# Tuning a nanobody against a DUF4327 protein

The starting design is a 124-residue nanobody that sits with its CDR2 and CDR3 loops against an acidic, partly hydrophobic stretch of a DUF4327 family protein from *Spirulina subsalsa*. Every structure and binding effect here is computed rather than measured.

Target sequence: MTQKVAHPMVKFQRKVRSLVDSKILKPHDSIWKIAFLYGDDWSYWKNELLEFGFSMQDPVHDLLVVEEWDEE

Starting nanobody: QVQLQESGGGLVQAGGSLRLSCAASGRTSSLITMGWFRQAPGKEREFVAAINLFNGRTYDADSVKGRFAISRDNAKNTVYLQMNSLKPEDTAVYYCAASTRLSRELSTERFDYWGQGTQVTVSS

Structure prediction before any mutation:
């Protein structure tokens, strides 16, 4: 059985989905709010989101609807 | 599963304008990006413009920046390419494209669905 390492954005997306499922974060909250909840790695993930075309004002929902991430 | 239909092409004088439309049908709920490419005779298909369907952010090729604008309708199943200040070098077949994958690149390899193309001819 072969295990595939998840794309970094899949891992980030999973953490954000966990925050929504636990009702700490709402789907309509701006992506900004993740900064307050995510901690030390935020600058890395902010840059990744910007490169994929997100704005910090976008709702968290927009991140969660991405089904497939195309990587380097 | 997704069909793309272009319309709005034609013959226009240099300096003129055209508006291309692309309607998506079928299972469109997973589409994340739509855009336009063009191909002149004897040349490779090149990127023109794209829009992210989730937030409306747009991208333009340098060769058309300030002259072409991509947009979408509220239903998000139709995208438009407004082409202004047209030049003879804009003459090409224009193709609508769509993707279910979010990518940092806007090359032909990143788009899964393609229309049949519509001819734009700019006369001097």
């Amino acid at each position: 059985m072969t295990q595939k390492v998840a794309h970094p954005m899949v891992k980030f997306q999973r953490k954000v989905r966990s925050l929504v499922d636990s009702k700490i974060l709402k789907p309509h909250d701006s992506i900004w709010k993740i900064a307050f909840l995510y901690g030390d790695d935020w600058s890395y993930w902010k840059n990744e989101l910007l490169e994929f075309g997100f704005s910090m004002q976008d709702p968290v929902h927009d991140l969660l609807v991405v089904e497939e991430w195309d990587e380097e | 599963q997704v069909q793309l239909q272009e319309s709005g092409g034609g013959l226009v004088q240099a300096g003129g304008s055209l508006r291309l439309s692309c309607a998506a049908s079928g299972r469109t709920s997973s589409l994340i990006t739509m855009g336009w490419f063009r191909q002149a005779p004897g040349k490779e298909r090149e990127f023109v413009a794209a829009i992210n369907l989730f937030n409306g952010r747009t991208y333009d090729a340098d060769s058309v920046k300030g002259r072409f604008a991509i947009s979408r309708d509220n239903a998000k199943n139709t995208v438009y390419l407004q082409m202004n200040s047209l030049k003879p070098e804009d003459t090409a077949v224009y193709y609508c494209a769509a993707s279910t994958r979010l990518s940092r690149e806007l090359s032909t390899e990143r788009f899964d669905y393609w229309g049949q193309g519509t001819q734009v001819t700019v006369s001097s």

Numbering is sequential along each chain, with no antibody scheme. In CDR3, the binder's Leu102 rests among hydrophobic target side chains, while Arg101, Arg104 and Arg110 pair with acidic ones. CDR2 meets the target around its Gly53, Phe54, Asp58 and Asp62. Each step mutates the best design so far and is compared with it.

## 1. p.Arg104Tyr

Q: Does the binder attach better after p.Arg104Tyr?

A: No, it is predicted to attach far less well. This CDR3 arginine forms salt bridges with target Glu48, Glu51 and Glu72 and leans on target Phe52. The tyrosine variant has no reliable pose, probably because a neutral ring cannot replace the charge pairing.

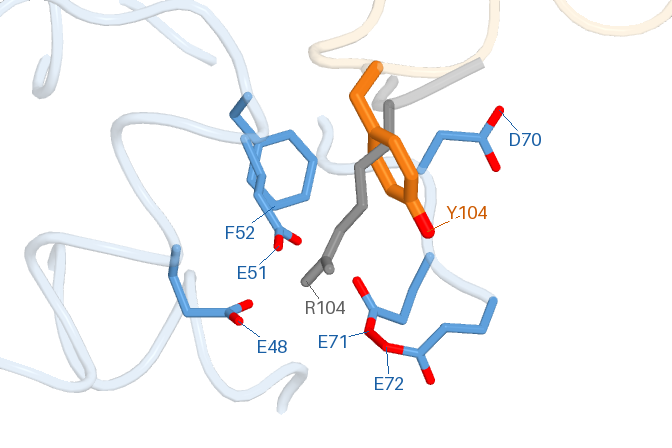
p.Arg104Tyr overlaid on the earlier pose, with the old side chain gray, the new one orange and target residues, including Glu48, Glu51 and Glu72, blue. Dashes in these pictures mark polar contacts in a single prediction; the description keeps to bonds found in a majority of the models.

## 2. p.Phe54Lys

Q: Should I expect p.Phe54Lys to boost binding?

A: No, expect a steep decline. The binder's Phe54, in CDR2, lies against target Phe54 and Asp62. Lysine could in principle pair with that aspartate, but no convincing complex emerges, suggesting that the ring's packing matters more.

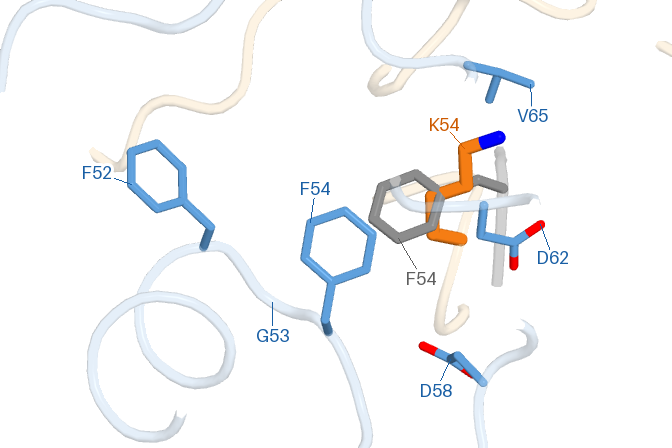
p.Phe54Lys beside target Phe54, Asp58 and Asp62.

## 3. p.Arg101Ser

Q: Would p.Arg101Ser be worth keeping?

A: No, predicted binding falls sharply. Arg101 in CDR3 touches target Glu68 and forms a salt bridge with target Asp70. Serine has neither the reach nor the charge, which may explain why the binder's placement becomes uncertain.

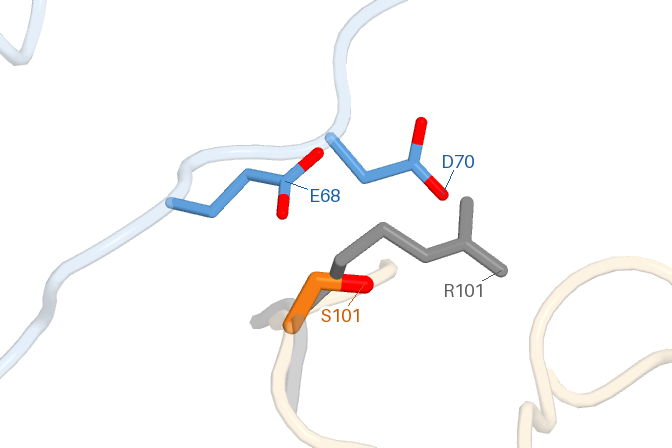
p.Arg101Ser overlaid on the earlier pose, near target Glu68 and Asp70.

## 4. p.Ser103Tyr

Q: Before I order p.Ser103Tyr, does it bind better or worse?

A: Much worse, by prediction. The small Ser103 in CDR3 sits against target Asp70. With tyrosine there is no dependable pose, perhaps because the ring crowds this close approach.

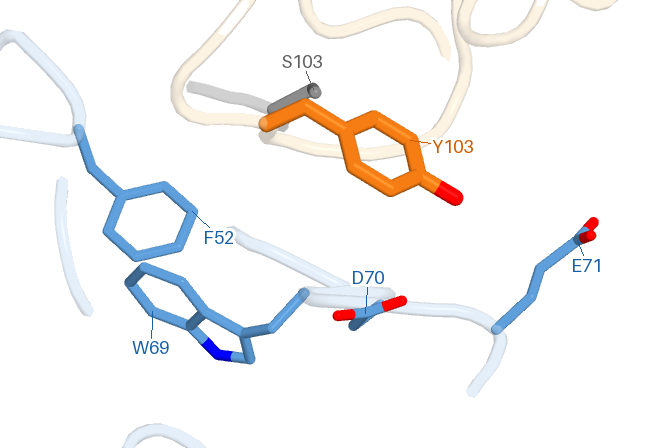
p.Ser103Tyr with target Trp69, Asp70 and Glu71.

## 5. p.Arg101Leu

Q: Is p.Arg101Leu a gain-of-binding variant?

A: No, the modelled loss is large. Leucine offers more nonpolar surface than serine, yet cannot replace the salt bridge to target Asp70. The pose is again unresolved, so hydrophobic bulk seems insufficient.

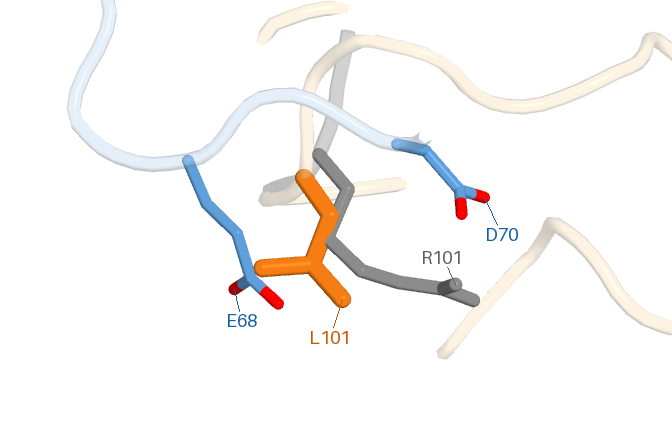
p.Arg101Leu overlaid on the earlier pose, beside target Glu68 and Asp70.

## 6. p.Arg104Trp

Q: Does p.Arg104Trp help the binder attach?

A: No, computed attachment is far poorer, with no trustworthy pose. Tryptophan might suit target Phe52, but like tyrosine it offers no charge to the glutamates that arginine engages.

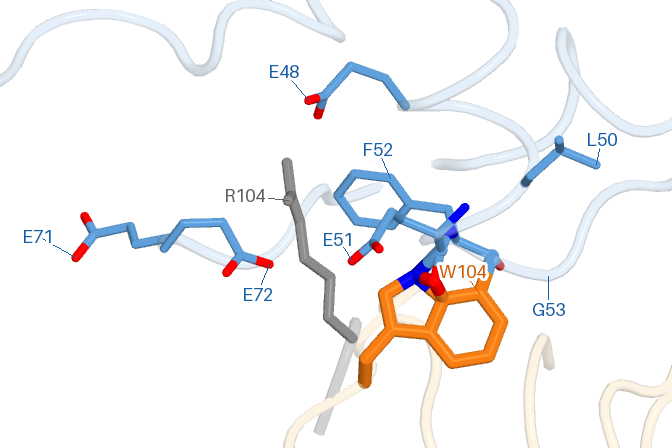
p.Arg104Trp with target Glu48, Glu51, Phe52 and Glu72.

## 7. p.Arg110Met

Q: Is a boost likely from p.Arg110Met?

A: No, expect a large drop. Arg110 in CDR3 rests on target Asp70 and pairs with its charge. Methionine is long and flexible but neutral, and the binder finds no clear placement, which points to the missing charge.

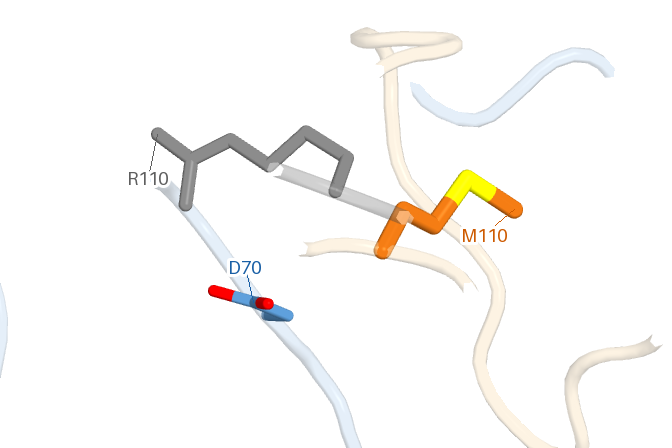
p.Arg110Met beside target Asp70.

## 8. p.Arg110Lys

Q: If p.Arg110Lys were adopted, would it be worth keeping?

A: Yes, predicted binding improves. Lysine preserves the packing and salt bridge with target Asp70 and adds a bridge to target Glu72. Its compact charged tip may fit this acidic stretch better. The mutation is carried forward.

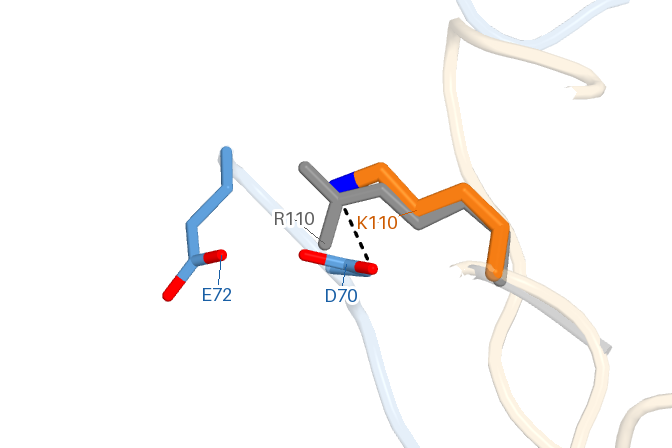
p.Arg110Lys with target Asp70 and Glu72.

## 9. p.Leu102Val

Q: Would p.Leu102Val bind better or worse than the best design so far?

A: Worse; modelled binding drops heavily. Leu102 in CDR3 nestles among target Phe52, Phe54, Val66 and Trp69, while its backbone hydrogen-bonds to the backbone of target Glu68 and Asp70. Valine yields no reliable complex. Shorter and branched nearer the backbone, it may underfill the site or disturb those bonds.

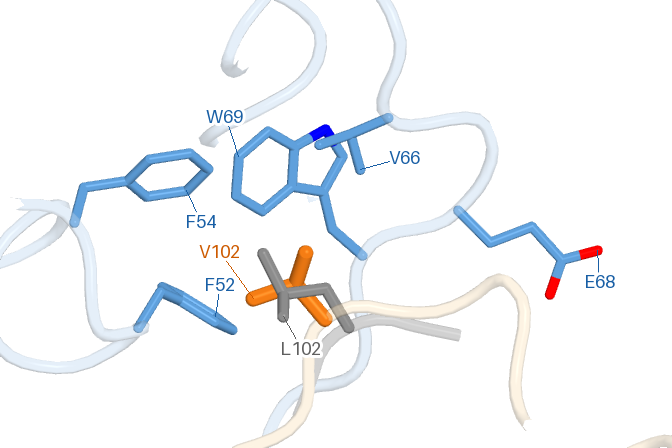
p.Leu102Val with target Phe52, Phe54, Val66 and Trp69.

## 10. p.Arg101Tyr

Q: Should p.Arg101Tyr count as a gain of binding?

A: No, a major loss is predicted, and the pose is uncertain. Tyrosine brings size and a hydroxyl group, but like serine and leucine it lacks the positive charge that target Glu68 and Asp70 appear to favor.

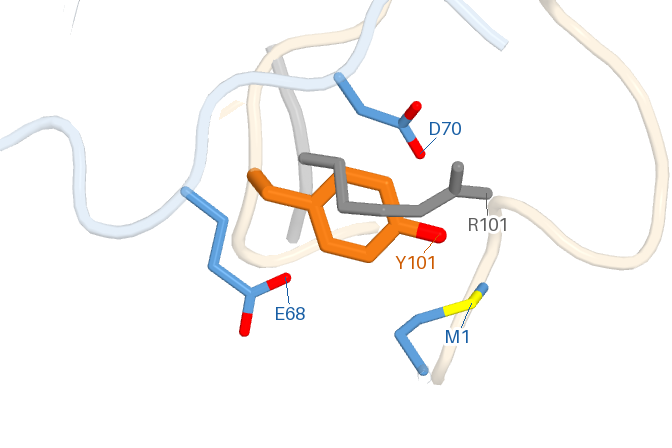
p.Arg101Tyr with target Met1, Glu68 and Asp70.

## 11. p.Asn52Arg

Q: After p.Asn52Arg, does the binder attach better than before?

A: Yes, it is predicted to attach far better. Asn52 in CDR2 only grazes target Phe52 and Gly53, whereas arginine hydrogen-bonds to the backbone of target Phe52. The binder's Ser30, in CDR1, also gains a hydrogen bond to target Glu67. Longer reach and extra positive charge near an acidic surface plausibly both help. This mutation joins p.Arg110Lys in the best design so far.

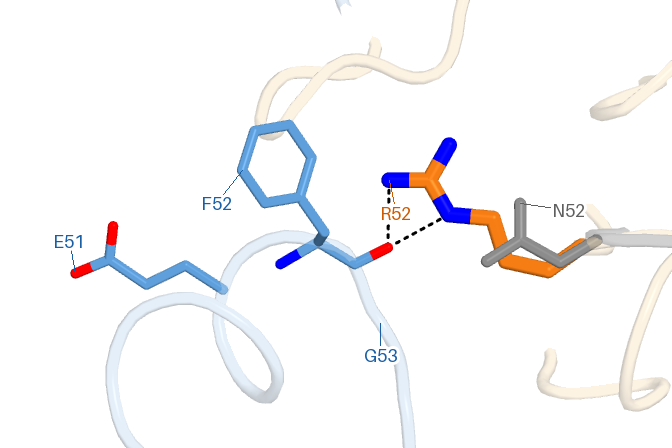
p.Asn52Arg beside target Glu51, Phe52 and Gly53.

## 12. p.Phe54Leu

Q: Should I expect stronger binding from p.Phe54Leu?

A: No, expect it to weaken greatly. Leucine touches target Val65 instead of target Phe54 and Asp62, and the binder's Ser30 loses its bond to target Glu67. Together with the lysine result, this suggests the site prefers a broad aromatic ring.

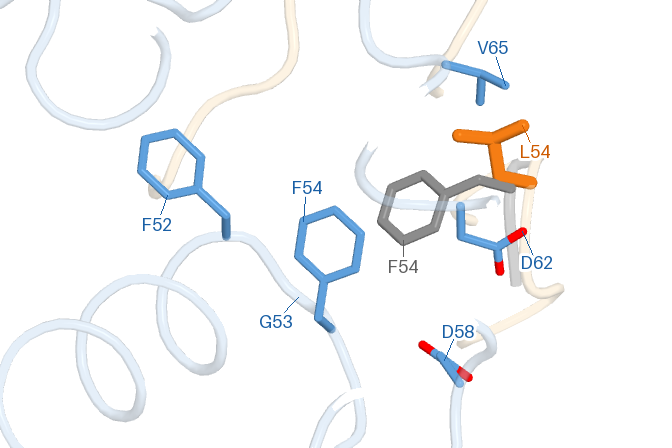
p.Phe54Leu with target Phe54, Asp62 and Val65.

## 13. p.Asn55Ser

Q: Is p.Asn55Ser worth adopting?

A: No, computed binding declines steeply. Asn55 in CDR2 hydrogen-bonds to the backbone of target Gly53 and to target Asp58, which it also rests against. Serine leaves the pose in doubt and may be too short to span these partners.

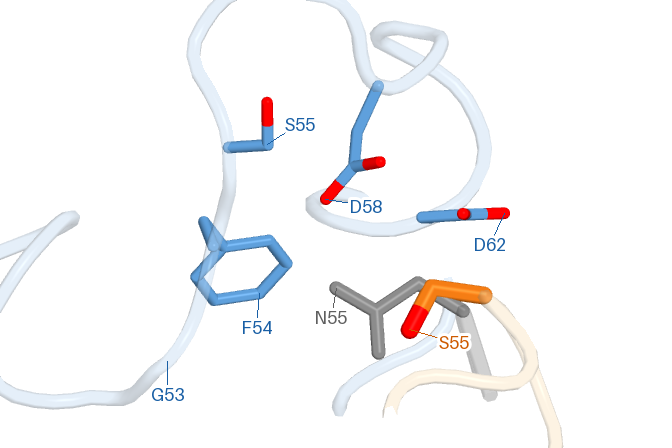
p.Asn55Ser near target Gly53 and Asp58.

## 14. p.Asn55Leu

Q: If I order p.Asn55Leu, will it bind better or worse?

A: Far worse, according to the prediction, with no convincing pose. Leucine is about asparagine's size, but its side chain cannot hydrogen-bond to target Gly53 or Asp58. Both reach and polarity seem to matter.

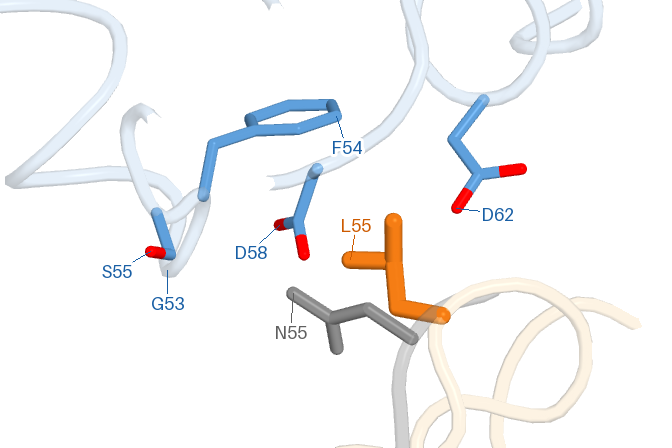
p.Asn55Leu near target Gly53 and Asp58.

## 15. p.Arg101Lys

Q: Does p.Arg101Lys qualify as a gain of binding?

A: No, predicted binding is about the same. Lysine still touches target Glu68, and the salt bridge moves there from target Asp70. The binder's Ser103 loses a hydrogen bond it has by now formed with Asp70. Since the neutral replacements all fare badly, charge looks like the main requirement. Arg101 stays.

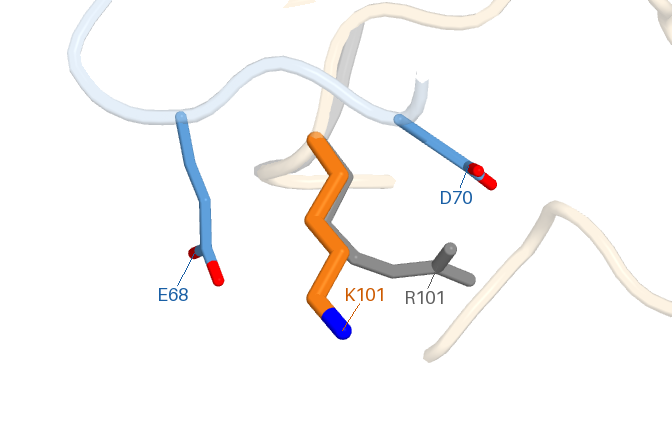
p.Arg101Lys beside target Glu68 and Asp70.

## 16. p.Lys110Ser

Q: Does the binder hold on better with p.Lys110Ser?

A: No, its modelled hold is much weaker. Lys110 at this point bridges only to target Asp70, and serine makes no lasting target contact. The binder's Ser103 also loses its bond to Asp70, but that is tolerated in step 15, so the lost salt bridge is the likelier cause.

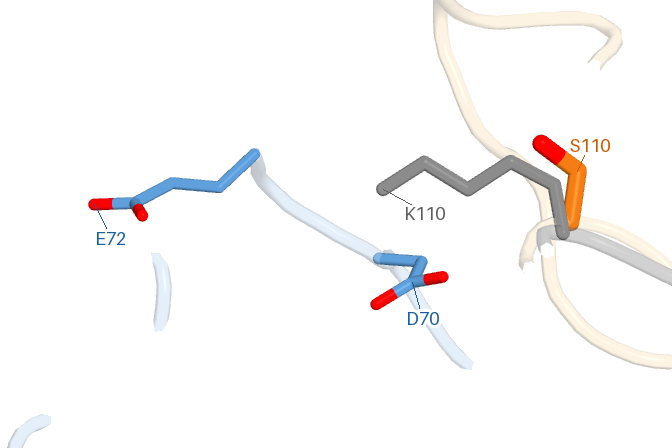
p.Lys110Ser with target Asp70 and Glu72.

## What this target wants

The best design overall is p.Asn52Arg + p.Arg110Lys, with a confidently modelled interface and far better predicted binding than the start.

Final nanobody: QVQLQESGGGLVQAGGSLRLSCAASGRTSSLITMGWFRQAPGKEREFVAAIRLFNGRTYDADSVKGRFAISRDNAKNTVYLQMNSLKPEDTAVYYCAASTRLSRELSTEKFDYWGQGTQVTVSS

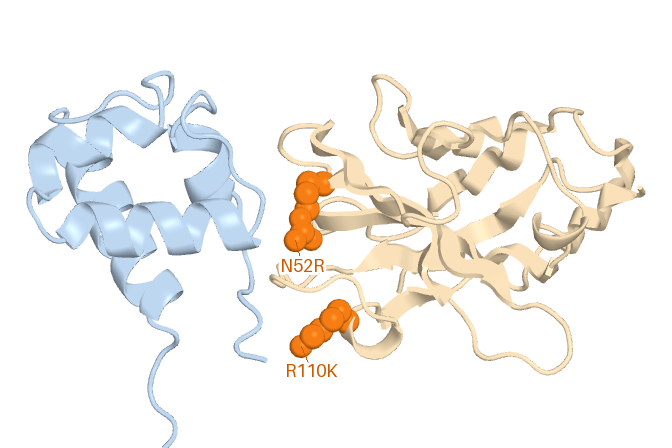
The final complex, with the target pale blue, the binder pale orange and the side chains from p.Asn52Arg + p.Arg110Lys as orange spheres.

In the binder's CDR3, the predictions favor positive charges around a hydrophobic anchor: arginine or lysine at 101, arginine at 104 and preferably lysine at 110, all facing target carboxylates. Leucine at 102 fills the hydrophobic site, with a small serine beside it at 103.

In CDR2, they favor arginine at 52 to reach the target's backbone, phenylalanine at 54 for aromatic packing, and asparagine at 55 for hydrogen bonds.

They argue against neutralizing any of those CDR3 charges, shortening Leu102, putting a bulky ring at 103, or giving up the ring at 54 or the amide at 55. Even on this acidic target, added positive charge is favored only in the right place: at the underused position 52, but not at the expense of the binder's Phe54.